Side-chain replacements in a nanobody against a DUF86 protein

The target was a DUF86 domain-containing protein from Actinomycetota, with this sequence: MTASRDDRLRRRLRDLQRFADDAAYTVELGAAAYLEDSSYGRVLRNNGRHIVVQVATVVEKLPPEFKAEYPDVDWVAIGRMRNLIAHHYDNVDDRLVFAALQRRIPALIERLFRDNGAS

The starting binder was a 123-residue nanobody: DVQLVESGGGLVQPGGSLRLSCVASGFTVSNYWMGWVRQAPGKGLEWVSDILPSGRTLYADSVKGRFAISRDNAKNTLYLQMNRLKPEDTAVYYCARHSYSKWGPPKLDIEIAGQGTQVTVSS

Predicted complex (target, then binder):
């Protein structure tokens, strides 16, 4: 029973790492391409928004006791960004989404992967 | 008692280099999400670079390839090596400890910052 719960948590963290890798790849294509008024830019922006939604969805499924170990993370704010993308797509600032891919997601994932004993 | 003190700014010609330092006290820099932000005259804060606890570095597109962030854990000091400086790099540069608690504009994620050091790039 404990092993099954640990397996689910481990799978969620691996999923988050994959999403962080996707974010890194998207960022490497550059902000100019990402924000370009073109079919290519639209594909990148749709991809970037989806990565944020994927991260937020997995974060929502993390155990409350796991999240309690990270009181410096604003778990509610992550859900708010997903809700903006899902329900207010016309108001989404894609520059903020790109910044989340570039900074917030890699920083969050690294923080969650660190051992509790990491000083 | 938590403090960040920046130094190393100055006047430099375009194409020149500077190295900024940030000495931390009251906490261990290698345990935190650290970085540099800057503020040009009459502008808002602009993110420059981060270094994560793992040592992974992140850069704004405008400085990528020209700037290098690093740290010396023995001295509890953060550095920003700035090469091929341009007039557009003129700003007050702040060392910052970032928070995971805000997911908004860069100014919202700063927990602690220093007083800043002026960098002026002018011919």
């Amino acid at each position: 029973m404990t092993a099954s719960r640990d397996d689910r948590l481990r799978r969620r963290l691996r999923d988050l790492q994959r999403f962080a890798d996707d974010a890194a790849y998207t960022v490497e294509l550059g902000a100019a391409a990402y924000l370009e008024d073109s079919s290519y830019g639209r594909v990148l922006r749709n991809n970037g928004r989806h990565i944020v939604v994927q991260v937020a969805t997995v974060v929502e499924k993390l155990p409350p006791e796991f999240k309690a170990e990270y009181p410096d993370v604003d778990w509610v704010a992550i859900g708010r960004m997903r809700n903006l993308i899902a329900h207010h797509y016309d108001n989404v600032d894609d520059r903020l989404v790109f910044a989340a891919l570039q900074r917030r997601i890699p920083a969050l994932i690294e923080r969650l992967f660190r051992d509790n004993g990491a000083s | 008692d938590v403090q960040l003190v920046e130094s190393g700014g100055g006047l430099v010609q375009p194409g020149g280099s500077l190295r900024l330092s940030c000495v931390a006290s009251g906490f261990t820099v290698s345990n935190y999400w650290m970085g540099w932000v800057r503020q040009a005259p009459g502008k808002g804060l602009e993110w420059v670079s981060d270094i994560l606890p793992s040592g992974r570095t992140l850069y704004a597109d405008s400085v990528k390839g020209r700037f290098a962030i690093s740290r010396d854990n023995a001295k509890n000091t953060l550095y920003l090596q700035m090469n091929r400086l341009k007039p557009e790099d003129t700003a007050v540069y702040y060392c910052a400890r970032h928070s995971y608690s805000k997911w908004g504009p860069p100014k919202l994620d700063i927990e602690i910052a220093g007083q800043g050091t002026q960098v002026t790039v002018s011919s």

The site on the target was mostly helical. One stretch, from Gln102 to Arg111, mixed several arginines with nonpolar residues and a glutamate. Beside it lay a loop from Asp72 to Asp74 and a helix bearing Ala77, Ile78 and Met81.

All structures and binding effects described here were predicted by computation, and none was measured in an experiment. Residues are numbered sequentially along each chain, without an antibody scheme, and CDR1 to CDR3 are the nanobody's variable loops.

1. With the binder's Tyr100 changed to Ile, in CDR3, the complex was predicted to be less stable. The tyrosine had rested against target Asp72, Val73, Ala107 and Arg111, spanning loop and helix, whereas the mutant could not be placed reliably. A shorter, branched side chain probably could not stand in for the phenol ring. The starting sequence remained the working design.

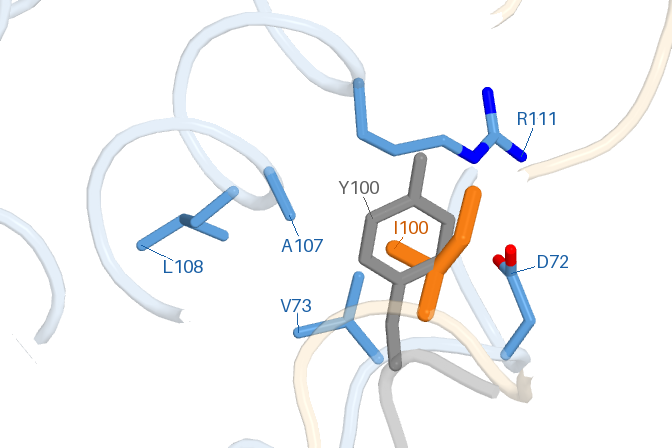
Tyr100 to Ile, with the old side chain in gray, the new one in orange, and target Asp72, Val73, Ala107, Leu108 and Arg111 in blue. The close-ups each come from a single predicted structure, whose polar contacts are dashed; the text goes by what most predictions agree on, which may be fewer bonds.

2. Pro106 to Asp, placed in CDR3 of the working design, seemed favorable to predicted binding. The proline had only grazed target Arg103, and the aspartate made no consistent contact. Elsewhere, binder Trp103 gained packing against target Ala77, while binder Asp109 lost its salt bridge to target Arg103. Direct contacts did not explain the gain, though a freer backbone or added negative charge near the target's arginines may have helped. The replacement was kept.

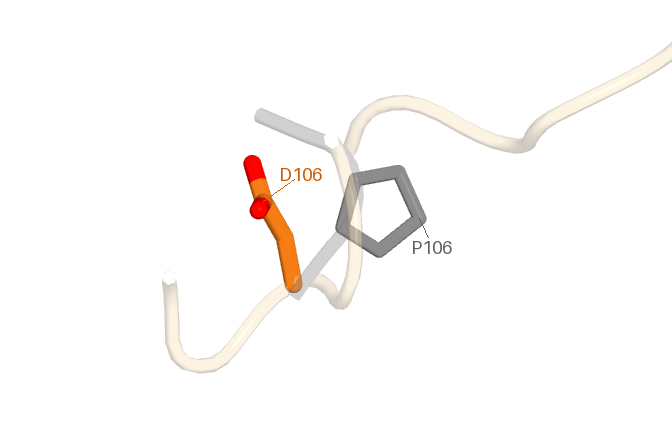
Pro106 to Asp, with the old binder laid onto the new pose and no target residue near enough to draw.

3. The Lys107 to Ser mutant and the working design were predicted to bind about equally. The binder's lysine had lain against target Leu96 and made a backbone hydrogen bond to target Arg103; the serine made one to target Arg104 instead. Binder Tyr100 gained a backbone hydrogen bond with target Asp74, and binder Lys102 lost its own to target Arg104. These exchanges may have cancelled out, and Lys107 stayed.

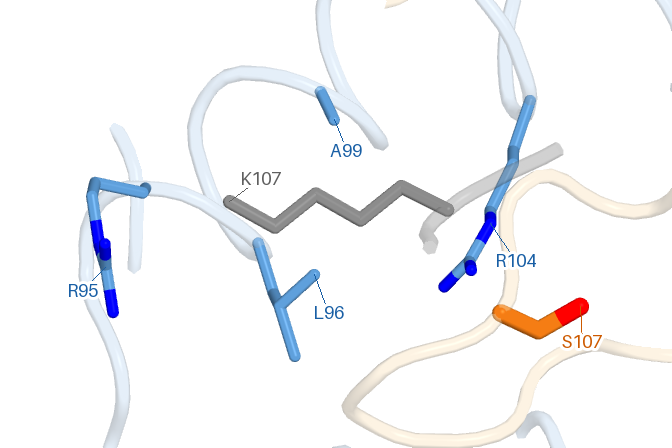
Lys107 to Ser, with target Arg95, Leu96, Ala99 and Arg104.

4. When Asn31 to Trp was made in CDR1, the working design remained by far the better predicted binder. The asparagine had only brushed target Arg114, yet the mutant had no dependable binding pose. Losing so light a contact hardly explained the drop; the bulky indole may have crowded the interface edge or disturbed the loop.

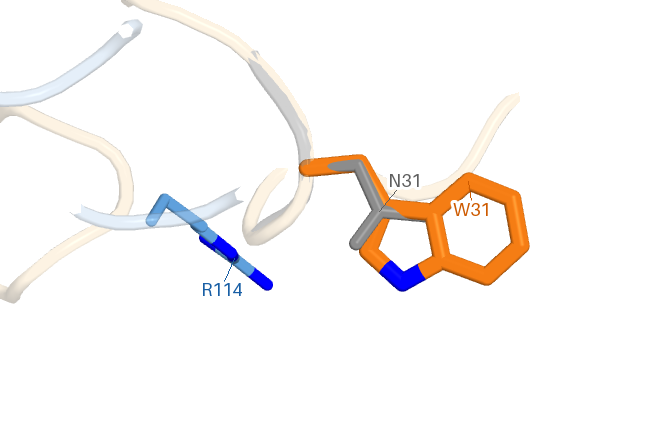
Asn31 to Trp, with the mutant laid onto the earlier pose beside target Arg114.

5. Once the binder acquired Asp109 to Tyr in CDR3, the modelled complex was about as stable as before. A salt bridge to target Arg104 gave way to packing against target Arg103 and Arg104, and binder Trp103 gained contact with target Leu108. Aromatic rings can lie favorably against arginine, which may have made up for the lost charge pair. Asp109 was retained.

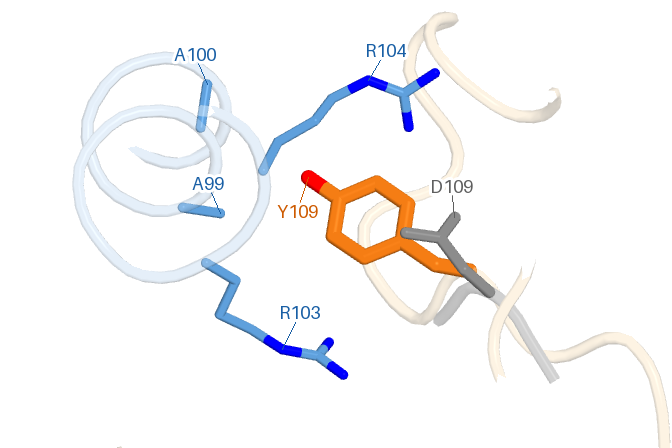
Asp109 to Tyr, with target Ala99, Ala100, Arg103 and Arg104.

6. In the working design, Tyr100 to Phe appeared highly unfavorable to computed binding. The tyrosine had contacted target Asp72, Val73, Ala107 and Arg111, but no reliable pose emerged with phenylalanine, which lacks only the hydroxyl. Together with the isoleucine result, this suggested that nonpolar bulk was insufficient and that a polar tip suited the charged surroundings, although no hydrogen bond from that hydroxyl was identified. The mutant was set aside.

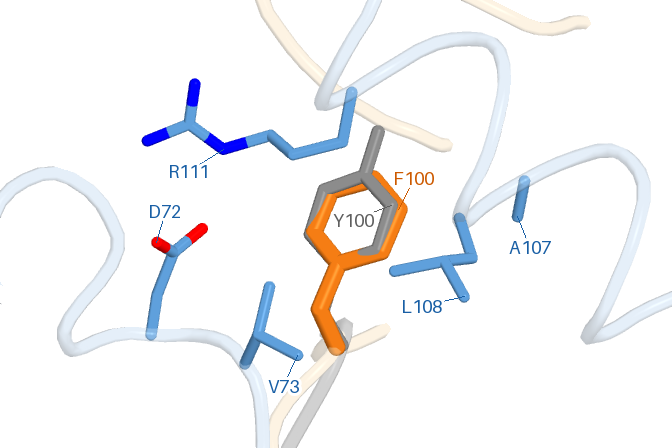
Tyr100 to Phe, with target Asp72, Val73, Ala107, Leu108 and Arg111.

7. Against the working design, the Asp50 to Asn mutant was predicted to bind more weakly. The aspartate, at the base of CDR2, had formed a salt bridge with target Arg103. The mutant sat differently on the target, with its asparagine hydrogen-bonded to target Arg10. Because the two side chains are nearly the same size, the charge probably helped hold the original orientation. Asp50 stayed.

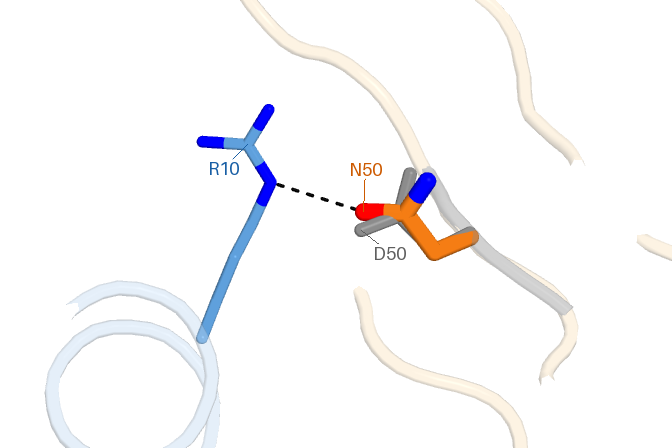
Asp50 to Asn, with the old binder laid onto the new pose and target Arg10 drawn.

8. When Ser101 to Gly went into CDR3, the working design was outperformed in predicted binding. The serine had skimmed target Asp72 and Asp74, and the glycine lay just as lightly against target Asp74, Ala77 and Ile78. However, binder Tyr100 gained a backbone-to-backbone hydrogen bond with target Asp74, and binder Trp103 traded target Ala77 for Val52 and Val55. A salt bridge from binder Lys64 to target Glu28 was lost. Glycine's flexibility may have let the nearby aromatic residues settle more closely. This mutant became the working design.

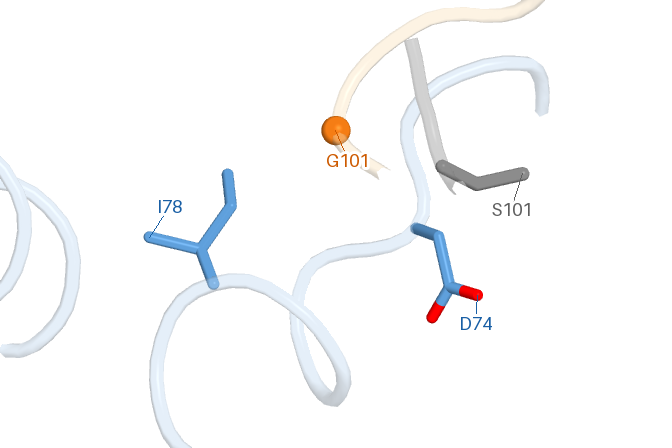
Ser101 to Gly, with the old binder laid onto the new pose near target Asp74 and Ile78.

9. With Asp109 to Gln in the binder, the complex was expected to be far less stable. The aspartate had both leaned on target Arg104 and formed a salt bridge with it, while the mutant's placement was uncertain. Tyrosine had been tolerated here in an earlier working design, so charge loss alone was an incomplete explanation. Glutamine perhaps suffered because it offered the arginines neither a charge nor an aromatic face. It was not adopted.

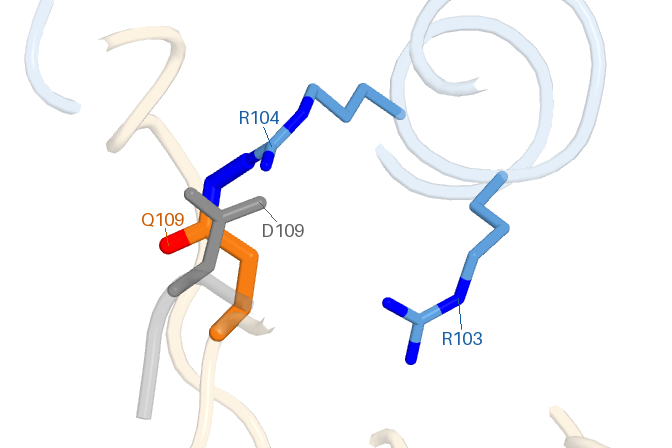
Asp109 to Gln, with target Arg103 and Arg104.

10. Arg56 to Lys, placed in CDR2, seemed inconsequential for predicted binding. The arginine had made glancing contact with target Ala24 and Pro106, and the lysine did the same with target Pro106 and Glu110. Binder Trp103 lost its contact with target Val55. Keeping the charge at a peripheral position apparently changed little, and the working design kept Arg56.

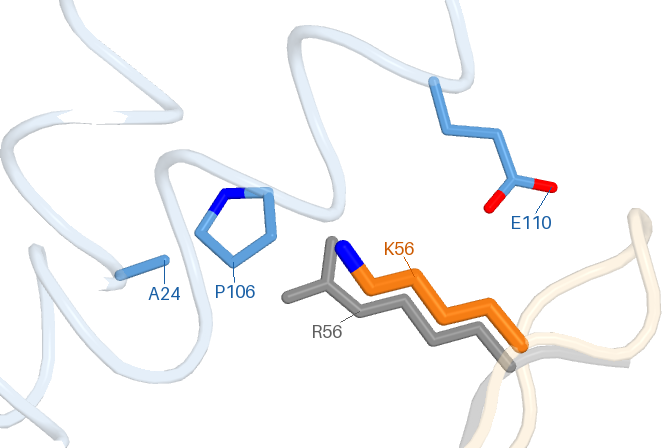
Arg56 to Lys, with target Ala24, Pro106 and Glu110.

11. Compared with the working design, the Leu108 to Val mutant was computed to bind more tightly. This CDR3 leucine had only just reached target Arg103 and Arg104, and the valine grazed Arg104 alone. Binder Leu58 gained packing against target Arg103, as did binder Lys102 against target Asp74. Binder Ser54 lost packing against target Glu110, and binder Asp106 and Lys107 lost backbone hydrogen bonds to target Arg104 and Arg103, respectively. These mixed changes gave no clear cause, though the smaller side chain may have let the loop sit differently. The replacement was carried forward.

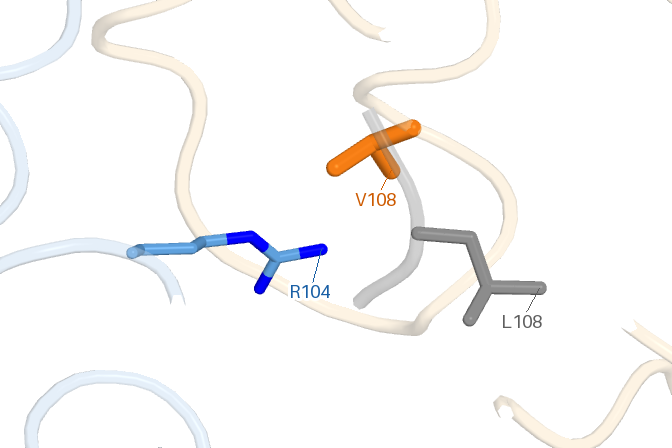
Leu108 to Val, with the old binder laid onto the new pose beside target Arg104.

12. When Tyr59 to Asp was made just after CDR2, the mutant roughly matched the working design as a predicted binder. Both side chains had only marginal contact with target Gln102. In the starting design this position had bonded to that residue through its backbone, so the ring probably contributed little. Tyr59 was left in place.

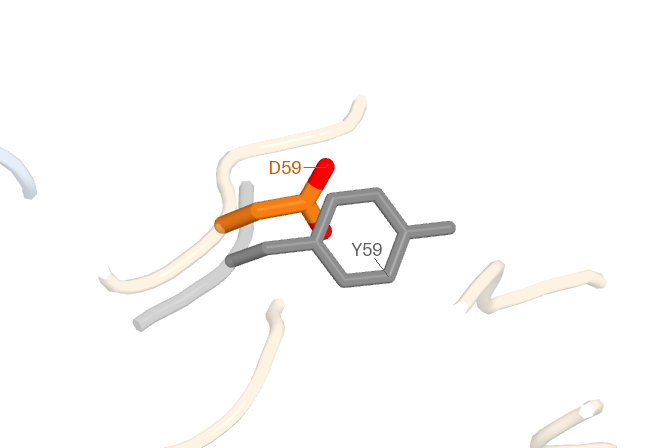
Tyr59 to Asp, with no target residue close enough to be shown.

13. Once the binder carried Trp103 to Met in CDR3, the modelled complex was much less stable. The tryptophan had nestled among target Val52, Ile78, Met81 and Ile105. The mutant adopted another pose, in which the methionine merely brushed target Asp21 and Tyr25. Although also hydrophobic, a thin, flexible chain probably could not cover that patch as the broad indole did. Trp103 was retained.

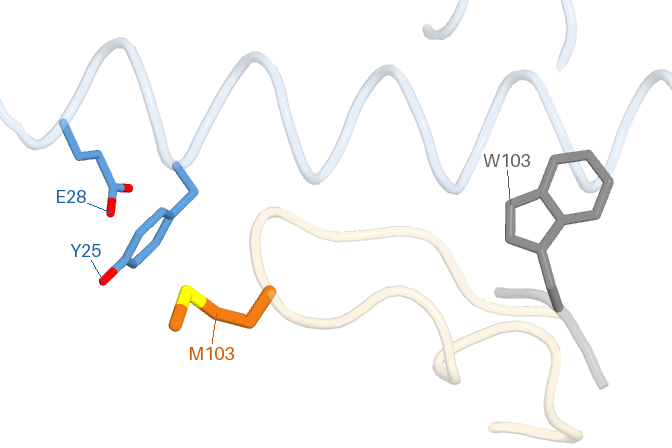
Trp103 to Met, with the old binder laid onto the new pose near target Tyr25 and Glu28.

14. Trp33 to Ile, introduced into CDR1, appeared strongly unfavorable to predicted binding. The tryptophan had covered target Arg103, Arg104 and Ala107, whereas the isoleucine scarcely reached Ala107. Also lost were binder Ser54's backbone hydrogen bond to target Glu110, binder Trp103's contact with target Met81, and binder Asp109's salt bridge to target Arg103, which the working design had by then regained. Binder Tyr100 picked up target Asp72. The indole likely gave the arginines a flat surface and supported the surrounding contacts. The mutant was dropped.

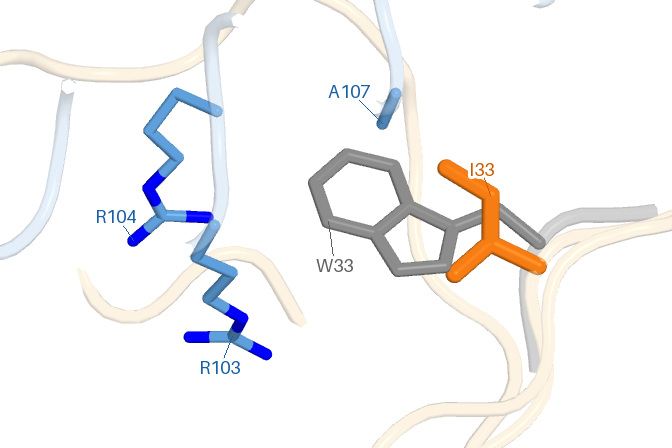
Trp33 to Ile, with target Arg103, Arg104 and Ala107.

15. Set against the working design, the Leu52 to Gln mutant was predicted to bind far more weakly. This CDR2 leucine had sat against target Ala107 and Glu110, and the mutant gave no trustworthy pose. A polar amide was probably a poor partner for the alanine's methyl group, which offers no hydrogen bond in exchange for displaced water. Leu52 stayed.

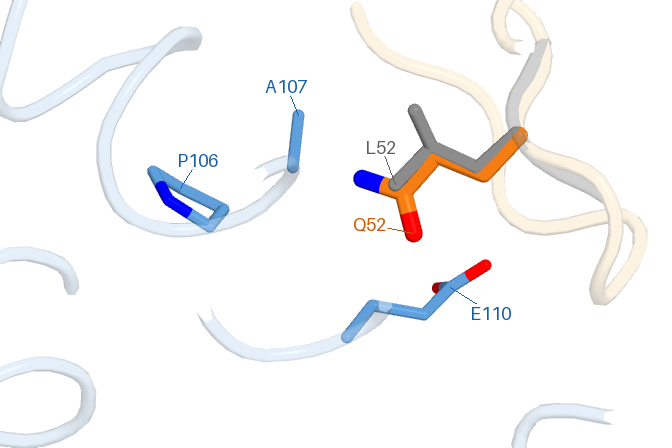
Leu52 to Gln, with the mutant laid onto the earlier pose near target Pro106, Ala107 and Glu110.

16. When Leu52 to Lys was made in the binder, the working design kept a wide lead in predicted binding. Leucine's packing against target Ala107 and Glu110 gave way to an uncertain pose. Lysine could in principle have paired with the glutamate, but this result and the glutamine one both suggested a need for nonpolar packing. The replacement was not kept.

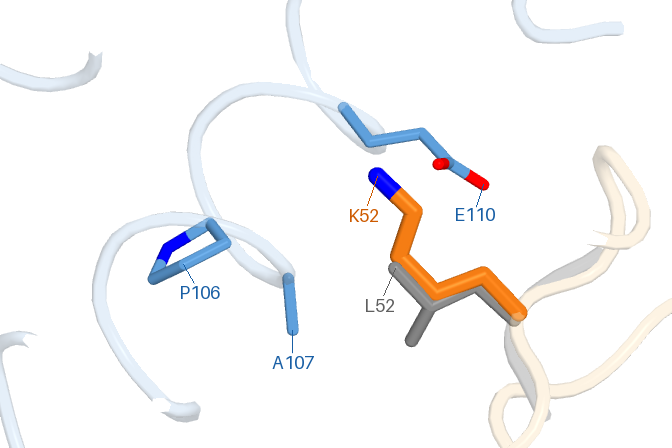
Leu52 to Lys, with the mutant laid onto the earlier pose near target Pro106, Ala107 and Glu110.

The best design overall was mutant 11, which combined Pro106 to Asp, Ser101 to Gly and Leu108 to Val. It was predicted to bind far better than the starting nanobody, and its interface was modelled with confidence.

Its sequence was: DVQLVESGGGLVQPGGSLRLSCVASGFTVSNYWMGWVRQAPGKGLEWVSDILPSGRTLYADSVKGRFAISRDNAKNTLYLQMNRLKPEDTAVYYCARHSYGKWGPDKVDIEIAGQGTQVTVSS

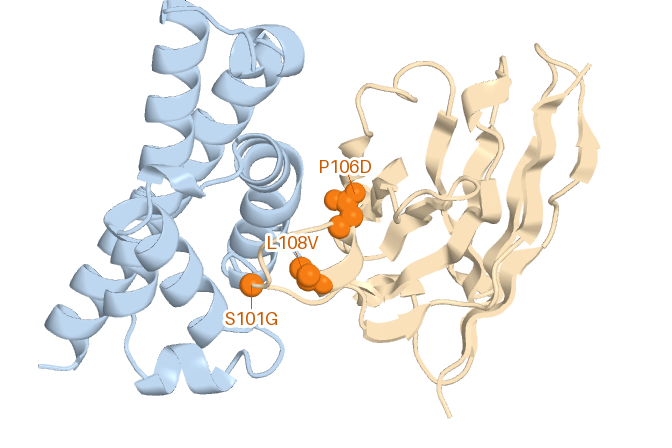
The whole final complex, with the target in pale blue, the binder in pale orange and the side chains that differ from the start as orange spheres.

The predictions favored a binder with three large aromatic anchors: Trp103 on the hydrophobic patch of target Val52, Ile78, Met81 and Ile105; Trp33 across target Arg103, Arg104 and Ala107; and Tyr100, hydroxyl included, between the target's loop and helix. They also favored nonpolar Leu52 over target Ala107 and acidic Asp50 opposite target Arg103. At binder position 109, either an acid or a tyrosine suited the target's arginines.

The predicted gains came from CDR3 positions that had little target contact themselves, with glycine favored at 101, aspartate at 106 and valine at 108. Binder positions 56, 59 and 107 each tolerated the one replacement tried. The predictions argued against trimming the aromatic anchors, putting a polar or charged side chain at binder position 52, exchanging the acids at 50 and 109 for amides, and placing a bulky tryptophan at 31.